# Nanobody substitutions against a putative Se/S carrier protein-like domain

The target was a putative Se/S carrier protein-like domain-containing protein from Peptococcaceae, and the binder a 126-residue nanobody. All structures and outcomes here were computed, and no affinity was measured.

Target: MVEQEFYVISFESTHYAIMTEKKLKEKFPVDMVPTPRCITASCGLSLKIHADLIQDVIRELKAANLDVKMFNLYVIKRTPQGDEARKIDWQ

Starting nanobody: DVQLVESGGGLVQAGGSLRVSCAASGRTDSISAMGWFRQAPGKEREFVAAIYWSIGYTYYADSVKGRFTISRDSAKNTVYLQMNSLKPEDTAVYYCAARLRLRSTSEITDPDSYYWGQGTQVTVSS

Modelled complex:
């Protein structure tokens, strides 16, 4: 089975999720999704980011000077046993 | 690493059309995006258009929207830029650029530069 990786941005509040989605949708096809079960987060909404886009998305987030305490970045790896999440230090 | 070879530049009258191509070789199985930048004399290099390789999503600078079309041939690892309704201000060296997919998530904290071609001159005469 070929494993796929994708990225999610989780948020500490719905306000930051909506604000960040609005900012990123100006340039990128991002999707708001329920936060994956393999992630513990305060907000149940996350942004799903395709692996092709992640480097440019991170560049945009850094340029926007968003409060780094309000979101976390994860890579999700799909395996035959289920999804695995790993938190990424993006700073 | 990836090597990029542009072709198709030249001289064209204002209002005309031109198509430039860029072929990638080397580590092409990991390409995440390809695109075009341009640099006019005395100006900074500026973004023109990009295509995200596996999903086919395209993105354009405002100055070229509606006039330029980026496309790809995935089998040939080649990106094209069709330039219509050309204006003298489109005169520049056009550079192909490519970015590879990250091998590990640690690379996210150190943003990668694009790999660059040598450039192809496009000159639009009035």
């Amino acid at each position: 089975m070929v494993e796929q990786e994708f990225y999610v941005i989780s948020f500490e509040s719905t306000h930051y999720a909506i604000m960040t989605e609005k900012k990123l949708k100006e340039k990128f096809p991002v999707d708001m999704v329920p936060t994956p079960r393999c992630i513990t987060a305060s907000c149940g909404l996350s942004l799903k980011i395709h692996a092709d886009l992640i480097q440019d998305v991170i560049r945009e987030l850094k340029a926007a000077n968003l409060d780094v305490k309000m979101f976390n970045l994860y890579v999700i790896k799909r395996t035959p046993q289920g999804d695995e999440a790993r938190k990424i230090d993006w700073q | 690493d990836v090597q990029l070879v542009e072709s198709g530049g030249g001289l064209v009258q204002a209002g005309g059309s031109l198509r430039v191509s860029c072929a990638a070789s080397g580590r092409t199985d990991s390409i995440s995006a390809m695109g075009w930048f341009r640099q006019a004399p005395g100006k900074e290099r500026e973004f023109v258009a990009a295509i995200y390789w596996s999903i086919g999503y395209t993105y354009y600078a405002d100055s070229v929207k509606g006039r330029f079309t980026i496309s790809r041939d995935s089998a040939k690892n080649t990106v094209y830029l069709q330039m219509n309704s050309l204006k003298p201000e489109d005169t520049a060296v056009y550079y192909c650029a490519a970015r590879l997919r990250l091998r590990s998530t640690s690379e996210i904290t150190d943003p990668d530069s694009y790999y660059w071609g040598q450039g192809t001159q496009v000159t639009v005469s009035s």

Numbering runs sequentially along each chain, and substitutions always refer to the binder. The starting design laid CDR2 against target Lys27–Pro29 and the helix carrying Asp52 and Asp56. CDR3 formed salt bridges to both aspartates, through Arg101 and Arg99, and its Ile108 reached a hydrophobic patch around target Tyr7, Ile58 and Ile88. Each mutant was compared with the reference, the best design up to that point.

## Mutant 1

Ser32→Ile + Leu102→Trp + Ile108→Tyr replaced residues touching target Asp52, Gln55 and the hydrophobic patch, respectively. The set was predicted to be neutral and was not kept. Trp102 reached target Ile58, while Tyr108 hydrogen-bonded to target Tyr7 but covered less of the patch, so gains and losses may have cancelled.

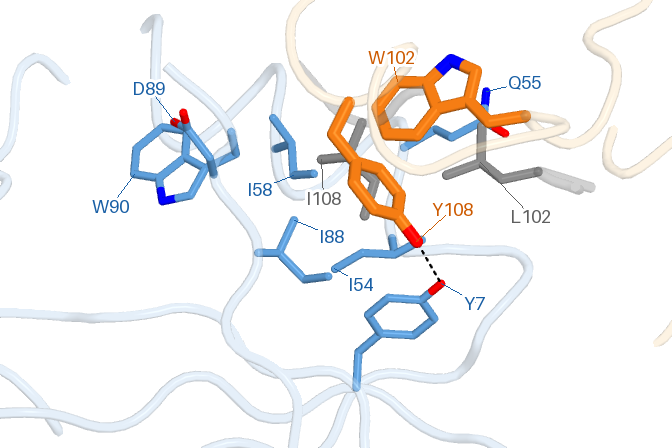
Ile108→Tyr and Leu102→Trp near target Tyr7, Gln55, Ile58 and Ile88, with old side chains gray, new ones orange and target residues blue. Dashes in these pictures mark polar contacts in a single prediction; the text counts only contacts that most of the models share.

## Mutant 2

In Tyr59→Leu + Asp110→Asn + Tyr114→Trp, Tyr59 had rested on target Lys27, Tyr114 had grazed target Asp56, and Asp110 had no stable partner. Computed binding went up, making this the reference. The new side chains made little contact, although Ile108 gained target Ile54. The contacts offered no clear explanation.

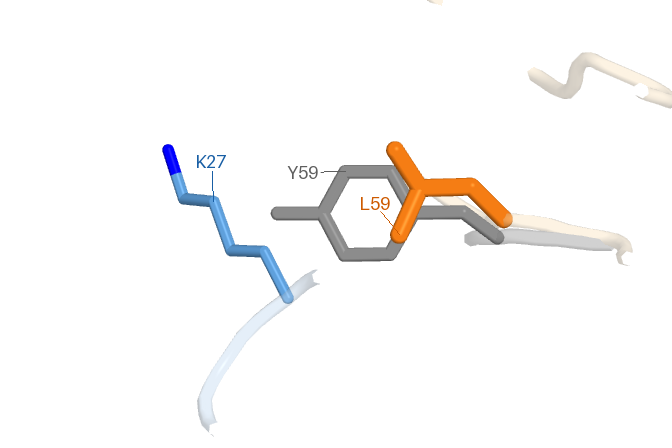
Tyr59→Leu beside target Lys27.

## Mutant 3

Tyr57→Phe + Arg101→Phe + Leu102→Ile altered a hydrogen-bond donor to the target Lys27 backbone, the salt bridge to target Asp52 and a contact with target Gln55. The combination was predicted to impair binding. It could not be placed reliably, perhaps because neither phenylalanine could supply the former polar bonds.

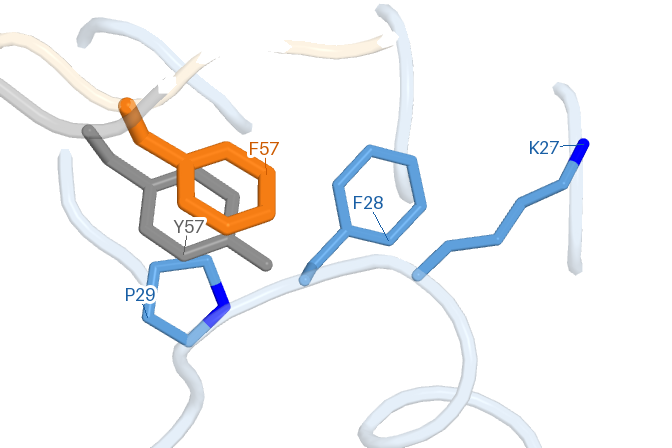
Tyr57→Phe beside target Lys27, Phe28 and Pro29.

## Mutant 4

Tyr52→Lys + Ser54→Lys changed two hydrogen-bonding residues: Tyr52 bonded to target Asp56 and covered Leu53, while Ser54 bonded to target His50 and Asp52. The pair came out far behind in the prediction, with no dependable binding geometry. Positive charge near the aspartates apparently could not replace the fit of the ring and hydroxyls.

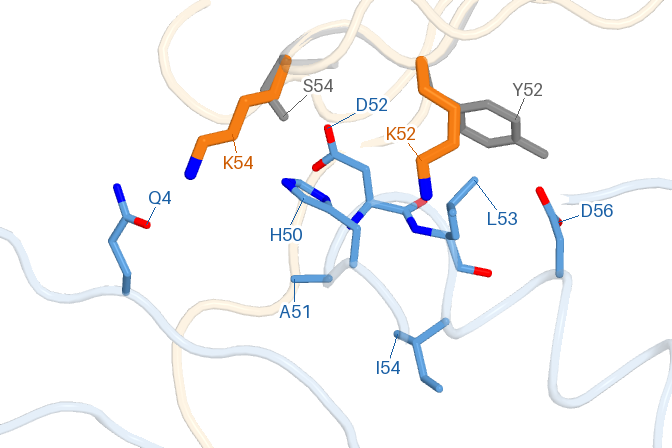
Tyr52→Lys and Ser54→Lys overlaid on the earlier pose, near target His50, Asp52, Leu53 and Asp56.

## Mutant 5

Before Thr105→Ala + Asp112→Ile, Thr105 lay against target Val75 and Ile88, and Asp112 only brushed target Gln55. The pair was predicted to be beneficial and became the reference. Ala105 settled against target Tyr7 and Val75, and Ile112 against Gln55. A closer nonpolar fit or the removal of negative charge near an acidic helix could have contributed.

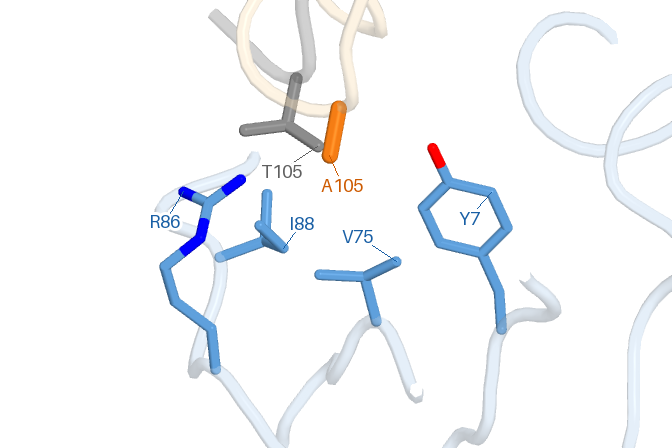
Thr105→Ala among target Tyr7, Val75, Arg86 and Ile88.

## Mutant 6

Tyr57→Gln + Ile112→Thr exchanged the ring spanning target Lys27–Pro29 and the side chain against target Gln55. Computed binding went down. Gln57 retained only target Pro29 and lost the backbone hydrogen bond, a loss that Thr112's new bonds to target Gln55 seemingly did not offset.

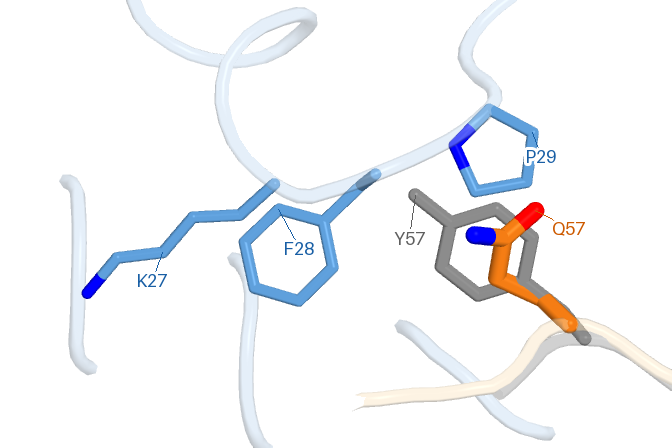
Tyr57→Gln beside target Lys27, Phe28 and Pro29.

## Mutant 7

Tyr52→Val + Ser54→Tyr + Tyr57→Ile replaced the CDR2 residues hydrogen-bonded to target Asp56, Asp52 and Lys27, respectively. This was expected to hurt severely. No trustworthy pose emerged, plausibly because two rings were removed while a small residue became bulky.

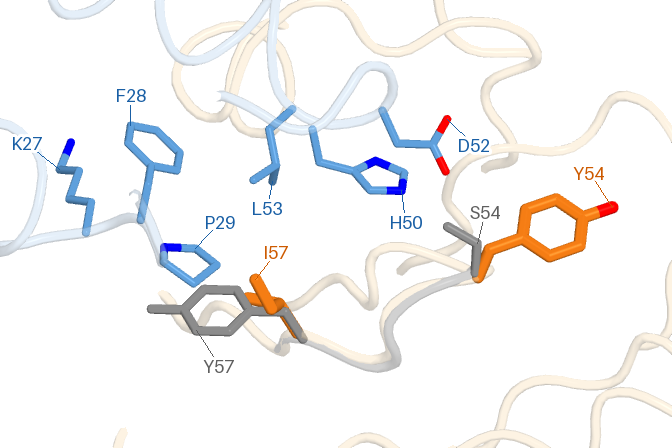
Ser54→Tyr and Tyr57→Ile superimposed on the earlier pose, near target Lys27–Pro29, His50 and Asp52.

## Mutant 8

With Ser32→Asn + Tyr57→His, the outgoing serine had touched target Asp52 and the tyrosine target Lys27–Pro29. The mutant came out ahead in the prediction and was carried forward. Asn32 added a hydrogen bond to the target Asp52 backbone, while His57 preserved the Lys27 bond and Pro29 contact. Histidine probably suited this loop as a compact ring that can still donate a hydrogen bond.

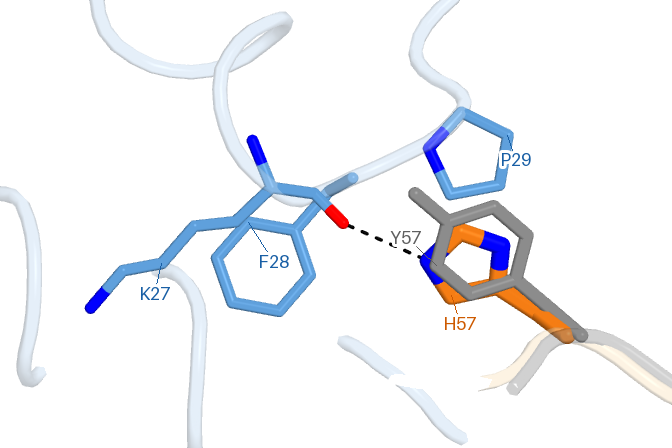
Tyr57→His beside target Lys27, Phe28 and Pro29.

## Mutant 9

His57→Tyr + Arg101→Met changed the residue bonded to target Lys27 and the arginine paired with target Asp52. The result was predicted to be deleterious. Tyr57 reproduced the histidine's contacts, but Met101 found no lasting partner, so the salt bridge was probably lost without compensation.

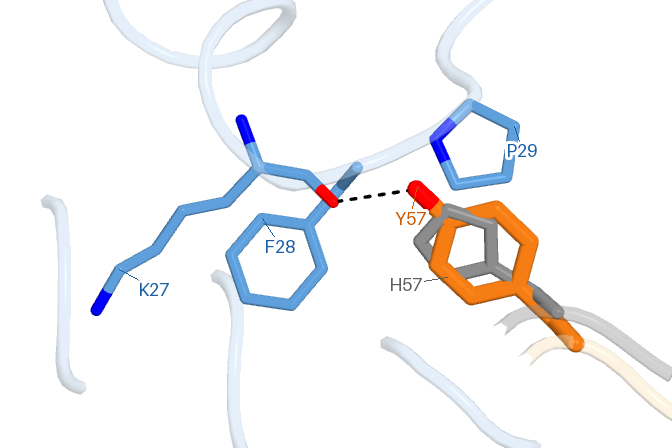
His57→Tyr beside target Lys27, Phe28 and Pro29.

## Mutant 10

His57→Tyr + Leu102→Tyr paired the same reversion with replacement of the leucine against target Gln55. Computed binding stayed about level, and the reference stood. Tyr102 hydrogen-bonded to target Tyr7 and the Ala51 backbone, but binder Ser54 and Asn110 lost hydrogen bonds, possibly balancing the gain.

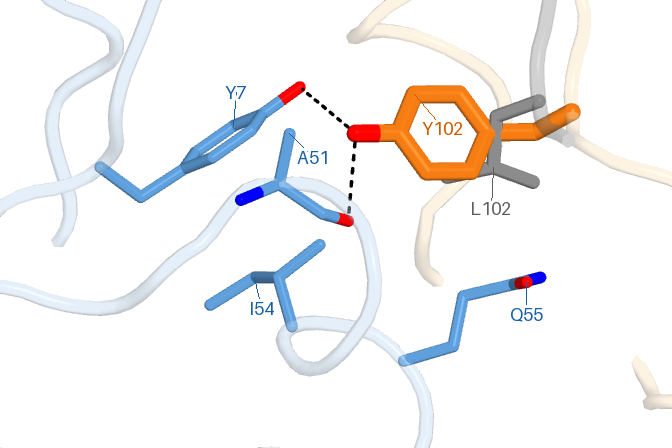
Leu102→Tyr among target Tyr7, Ala51, Ile54 and Gln55.

## Mutant 11

Tyr52→Met + Leu59→Ile affected the ring over target Asp52, Leu53 and Asp56 and the leucine against target Lys27. The pair was predicted to impair binding greatly, and its placement was uncertain. Methionine cannot reproduce the hydroxyl bond to target Asp56, a likely cause, though Ile59 may have shared responsibility.

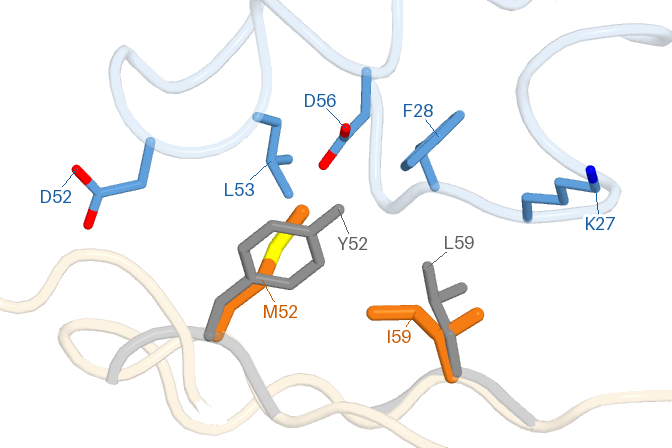
Tyr52→Met and Leu59→Ile laid over the earlier pose, near target Lys27, Asp52, Leu53 and Asp56.

## Mutant 12

In Asn32→Glu + Ile55→Ala, the asparagine had bonded to the target Asp52 backbone and the isoleucine had covered target His50 and Leu53. Computed binding fell sharply. Glu32 bonded to target Gln55 but brought negative charge beside Asp52, and Ala55 no longer reached target Leu53. Both repulsion and lost hydrophobic cover were plausible causes.

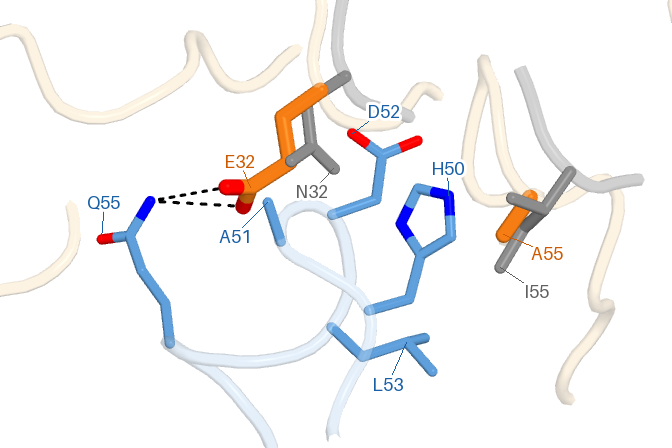
Asn32→Glu and Ile55→Ala near target His50, Asp52, Leu53 and Gln55.

## Mutant 13

Arg101→Met + Leu102→Tyr replaced the neighbors contacting target Asp52 and Gln55, this time with His57 retained. The pair was predicted to improve binding and became the reference. Tyr102 again bonded to target Tyr7 and Ala51 and lay against Ile54 and Gln55, while Met101 now rested on target Ala51 and Asp52. The two may have supported each other, although their earlier tests had also differed in carrying Tyr57.

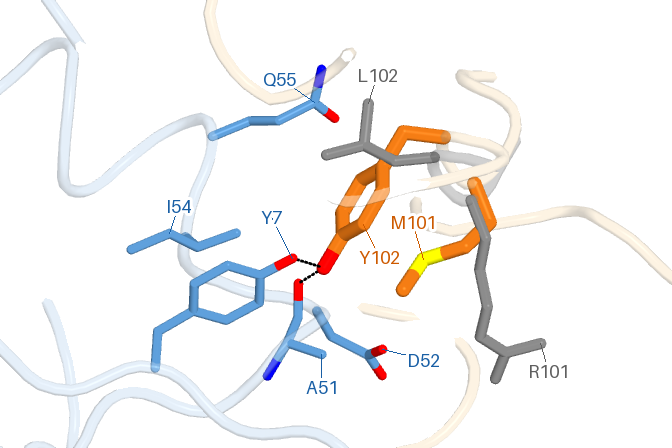
Leu102→Tyr and Arg101→Met near target Tyr7, Ala51, Asp52, Ile54 and Gln55.

## Mutant 14

Ile55→Tyr + His57→Asn + Tyr102→Asp altered contacts with target Leu53, the Lys27 loop and Tyr7, respectively. The set was predicted to be strongly deleterious and gave no reliable pose. Crowding at binder position 55, the loss of two rings and an acid near target Asp52 could each have contributed.

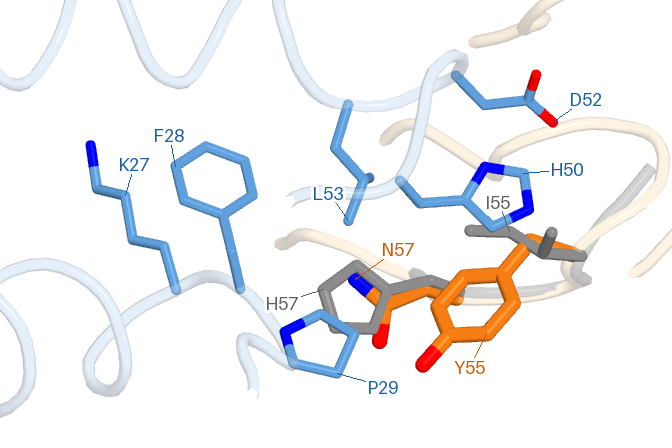
Ile55→Tyr and His57→Asn mapped onto the earlier pose, near target Lys27–Pro29, His50 and Leu53.

## Mutant 15

Leu59→Val + Thr109→Pro changed residues resting on target Lys27 and Trp90. It finished well behind in the prediction. Val59 scarcely reached target Lys27, Pro109 kept Trp90, and Ile108 lost target Ile88. Proline may have constrained CDR3, but these modest contact changes did not explain so large a drop.

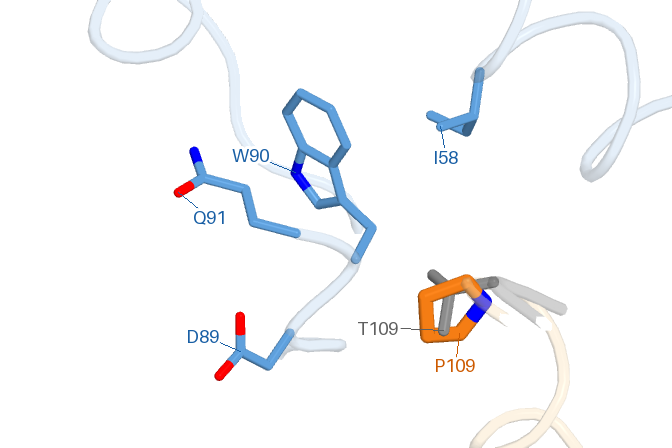
Thr109→Pro near target Ile58, Asp89, Trp90 and Gln91.

## Mutant 16

Tyr102→Ile + Asn110→Phe replaced the ring linking target Tyr7 and Ala51 and an asparagine skimming target Gln55. The change was expected to hurt considerably. Ile102 touched only target Gln55, Phe110 added almost nothing, and Met101 lost its contacts. A thinner CDR3 interface and a poorly accommodated phenylalanine were possible reasons.

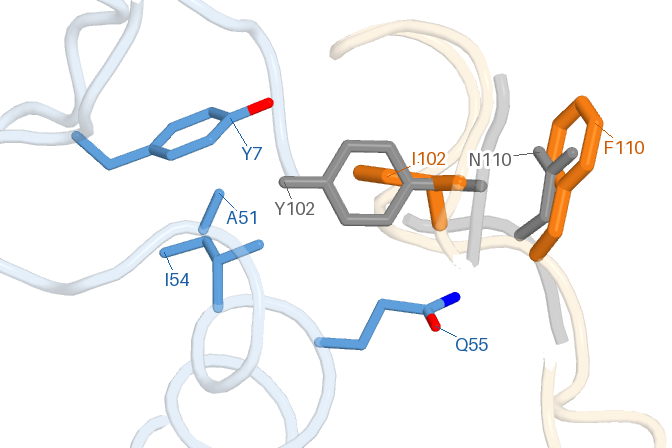
Tyr102→Ile among target Tyr7, Ala51, Ile54 and Gln55.

## Mutant 17

Ser54→Arg + Tyr102→Val exchanged a serine by now only grazing target Asp52 and the same bridging tyrosine. Predicted binding was essentially unchanged, so the reference stayed. Val102 kept only target Gln55, but Arg54 formed a salt bridge with target Asp52 that may have compensated. Tyr102 therefore did not appear indispensable.

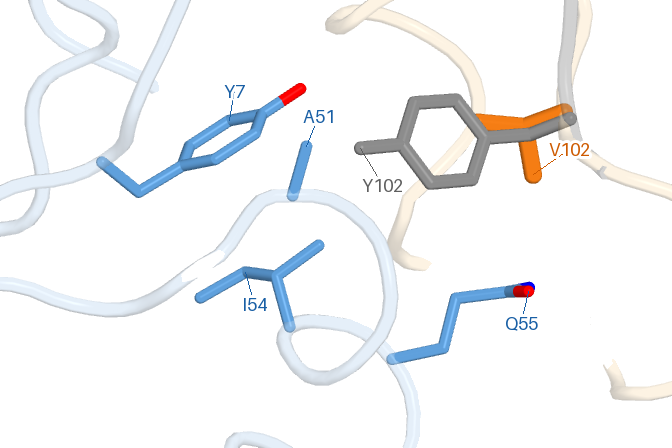
Tyr102→Val among target Tyr7, Ala51, Ile54 and Gln55.

## Mutant 18

Ala105→Asp + Ile108→Tyr changed the residues against target Tyr7 and Val75 and the adjoining Ile54, Ile58 and Ile88. Computed binding dropped steeply. Asp105 traded its nonpolar contacts for a salt bridge to target Arg86, Tyr108 retained the patch and bonded to Tyr7, and Met101 disengaged. Tyr108 had appeared in neutral mutant 1, making charge at position 105 the likelier, though unproven, cause.

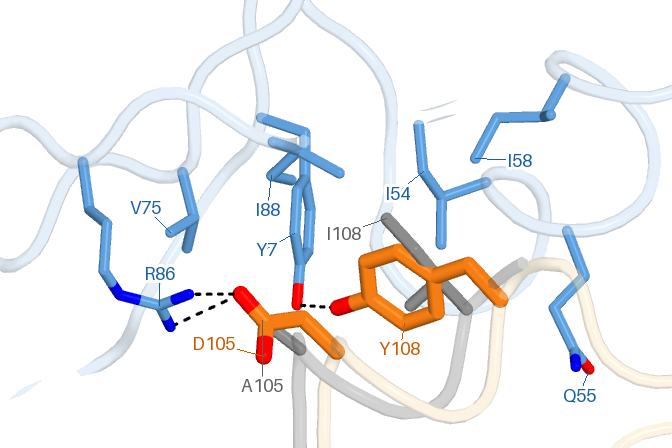
Ile108→Tyr and Ala105→Asp near target Tyr7, Ile58, Val75, Arg86 and Ile88.

## The final design

Mutant 13 was the best overall, with a confidently modelled interface and predicted binding far better than the start. It carried Ser32→Asn + Tyr57→His + Tyr59→Leu + Arg101→Met + Leu102→Tyr + Thr105→Ala + Asp110→Asn + Asp112→Ile + Tyr114→Trp.

Final nanobody: DVQLVESGGGLVQAGGSLRVSCAASGRTDSINAMGWFRQAPGKEREFVAAIYWSIGHTLYADSVKGRFTISRDSAKNTVYLQMNSLKPEDTAVYYCAARLMYRSASEITNPISWYWGQGTQVTVSS

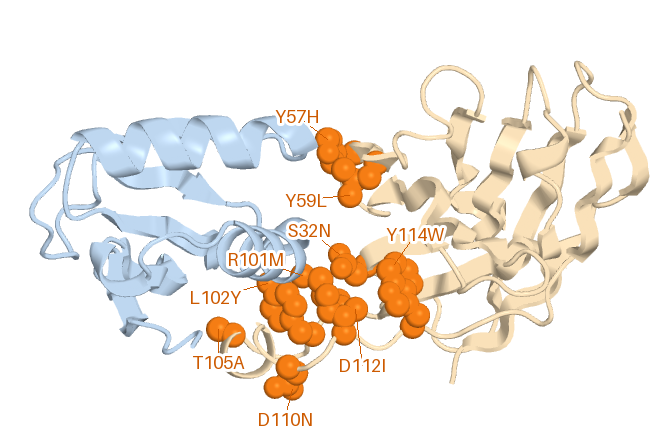
The final complex, with the target pale blue, the binder pale orange and side chains differing from the start as orange spheres.

## What the predictions favored

Substitutions were always tested in groups, so single-position preferences remained inferences. Along the target helix, the predictions favored binder Tyr52 and Arg99 engaging Asp56, Ile55 covering His50 and Leu53, and a neutral hydrogen-bonding Asn32 beside Asp52. At the target Lys27–Pro29 loop, they favored a donor ring such as His57, with Leu59 alongside.

In CDR3, they favored Met101 together with Tyr102, which linked the helix to target Tyr7. The neighboring hydrophobic surface suited a small Ala105 and an aliphatic Ile108, with Thr109 on target Trp90 and Ile112 on target Arg59.

The predictions argued against replacing binder Tyr52, introducing acids at positions 32, 102 or 105, and combining Val59 with Pro109. Extra hydrogen bonds or salt bridges generally did not improve computed binding when they came at the expense of close nonpolar contact.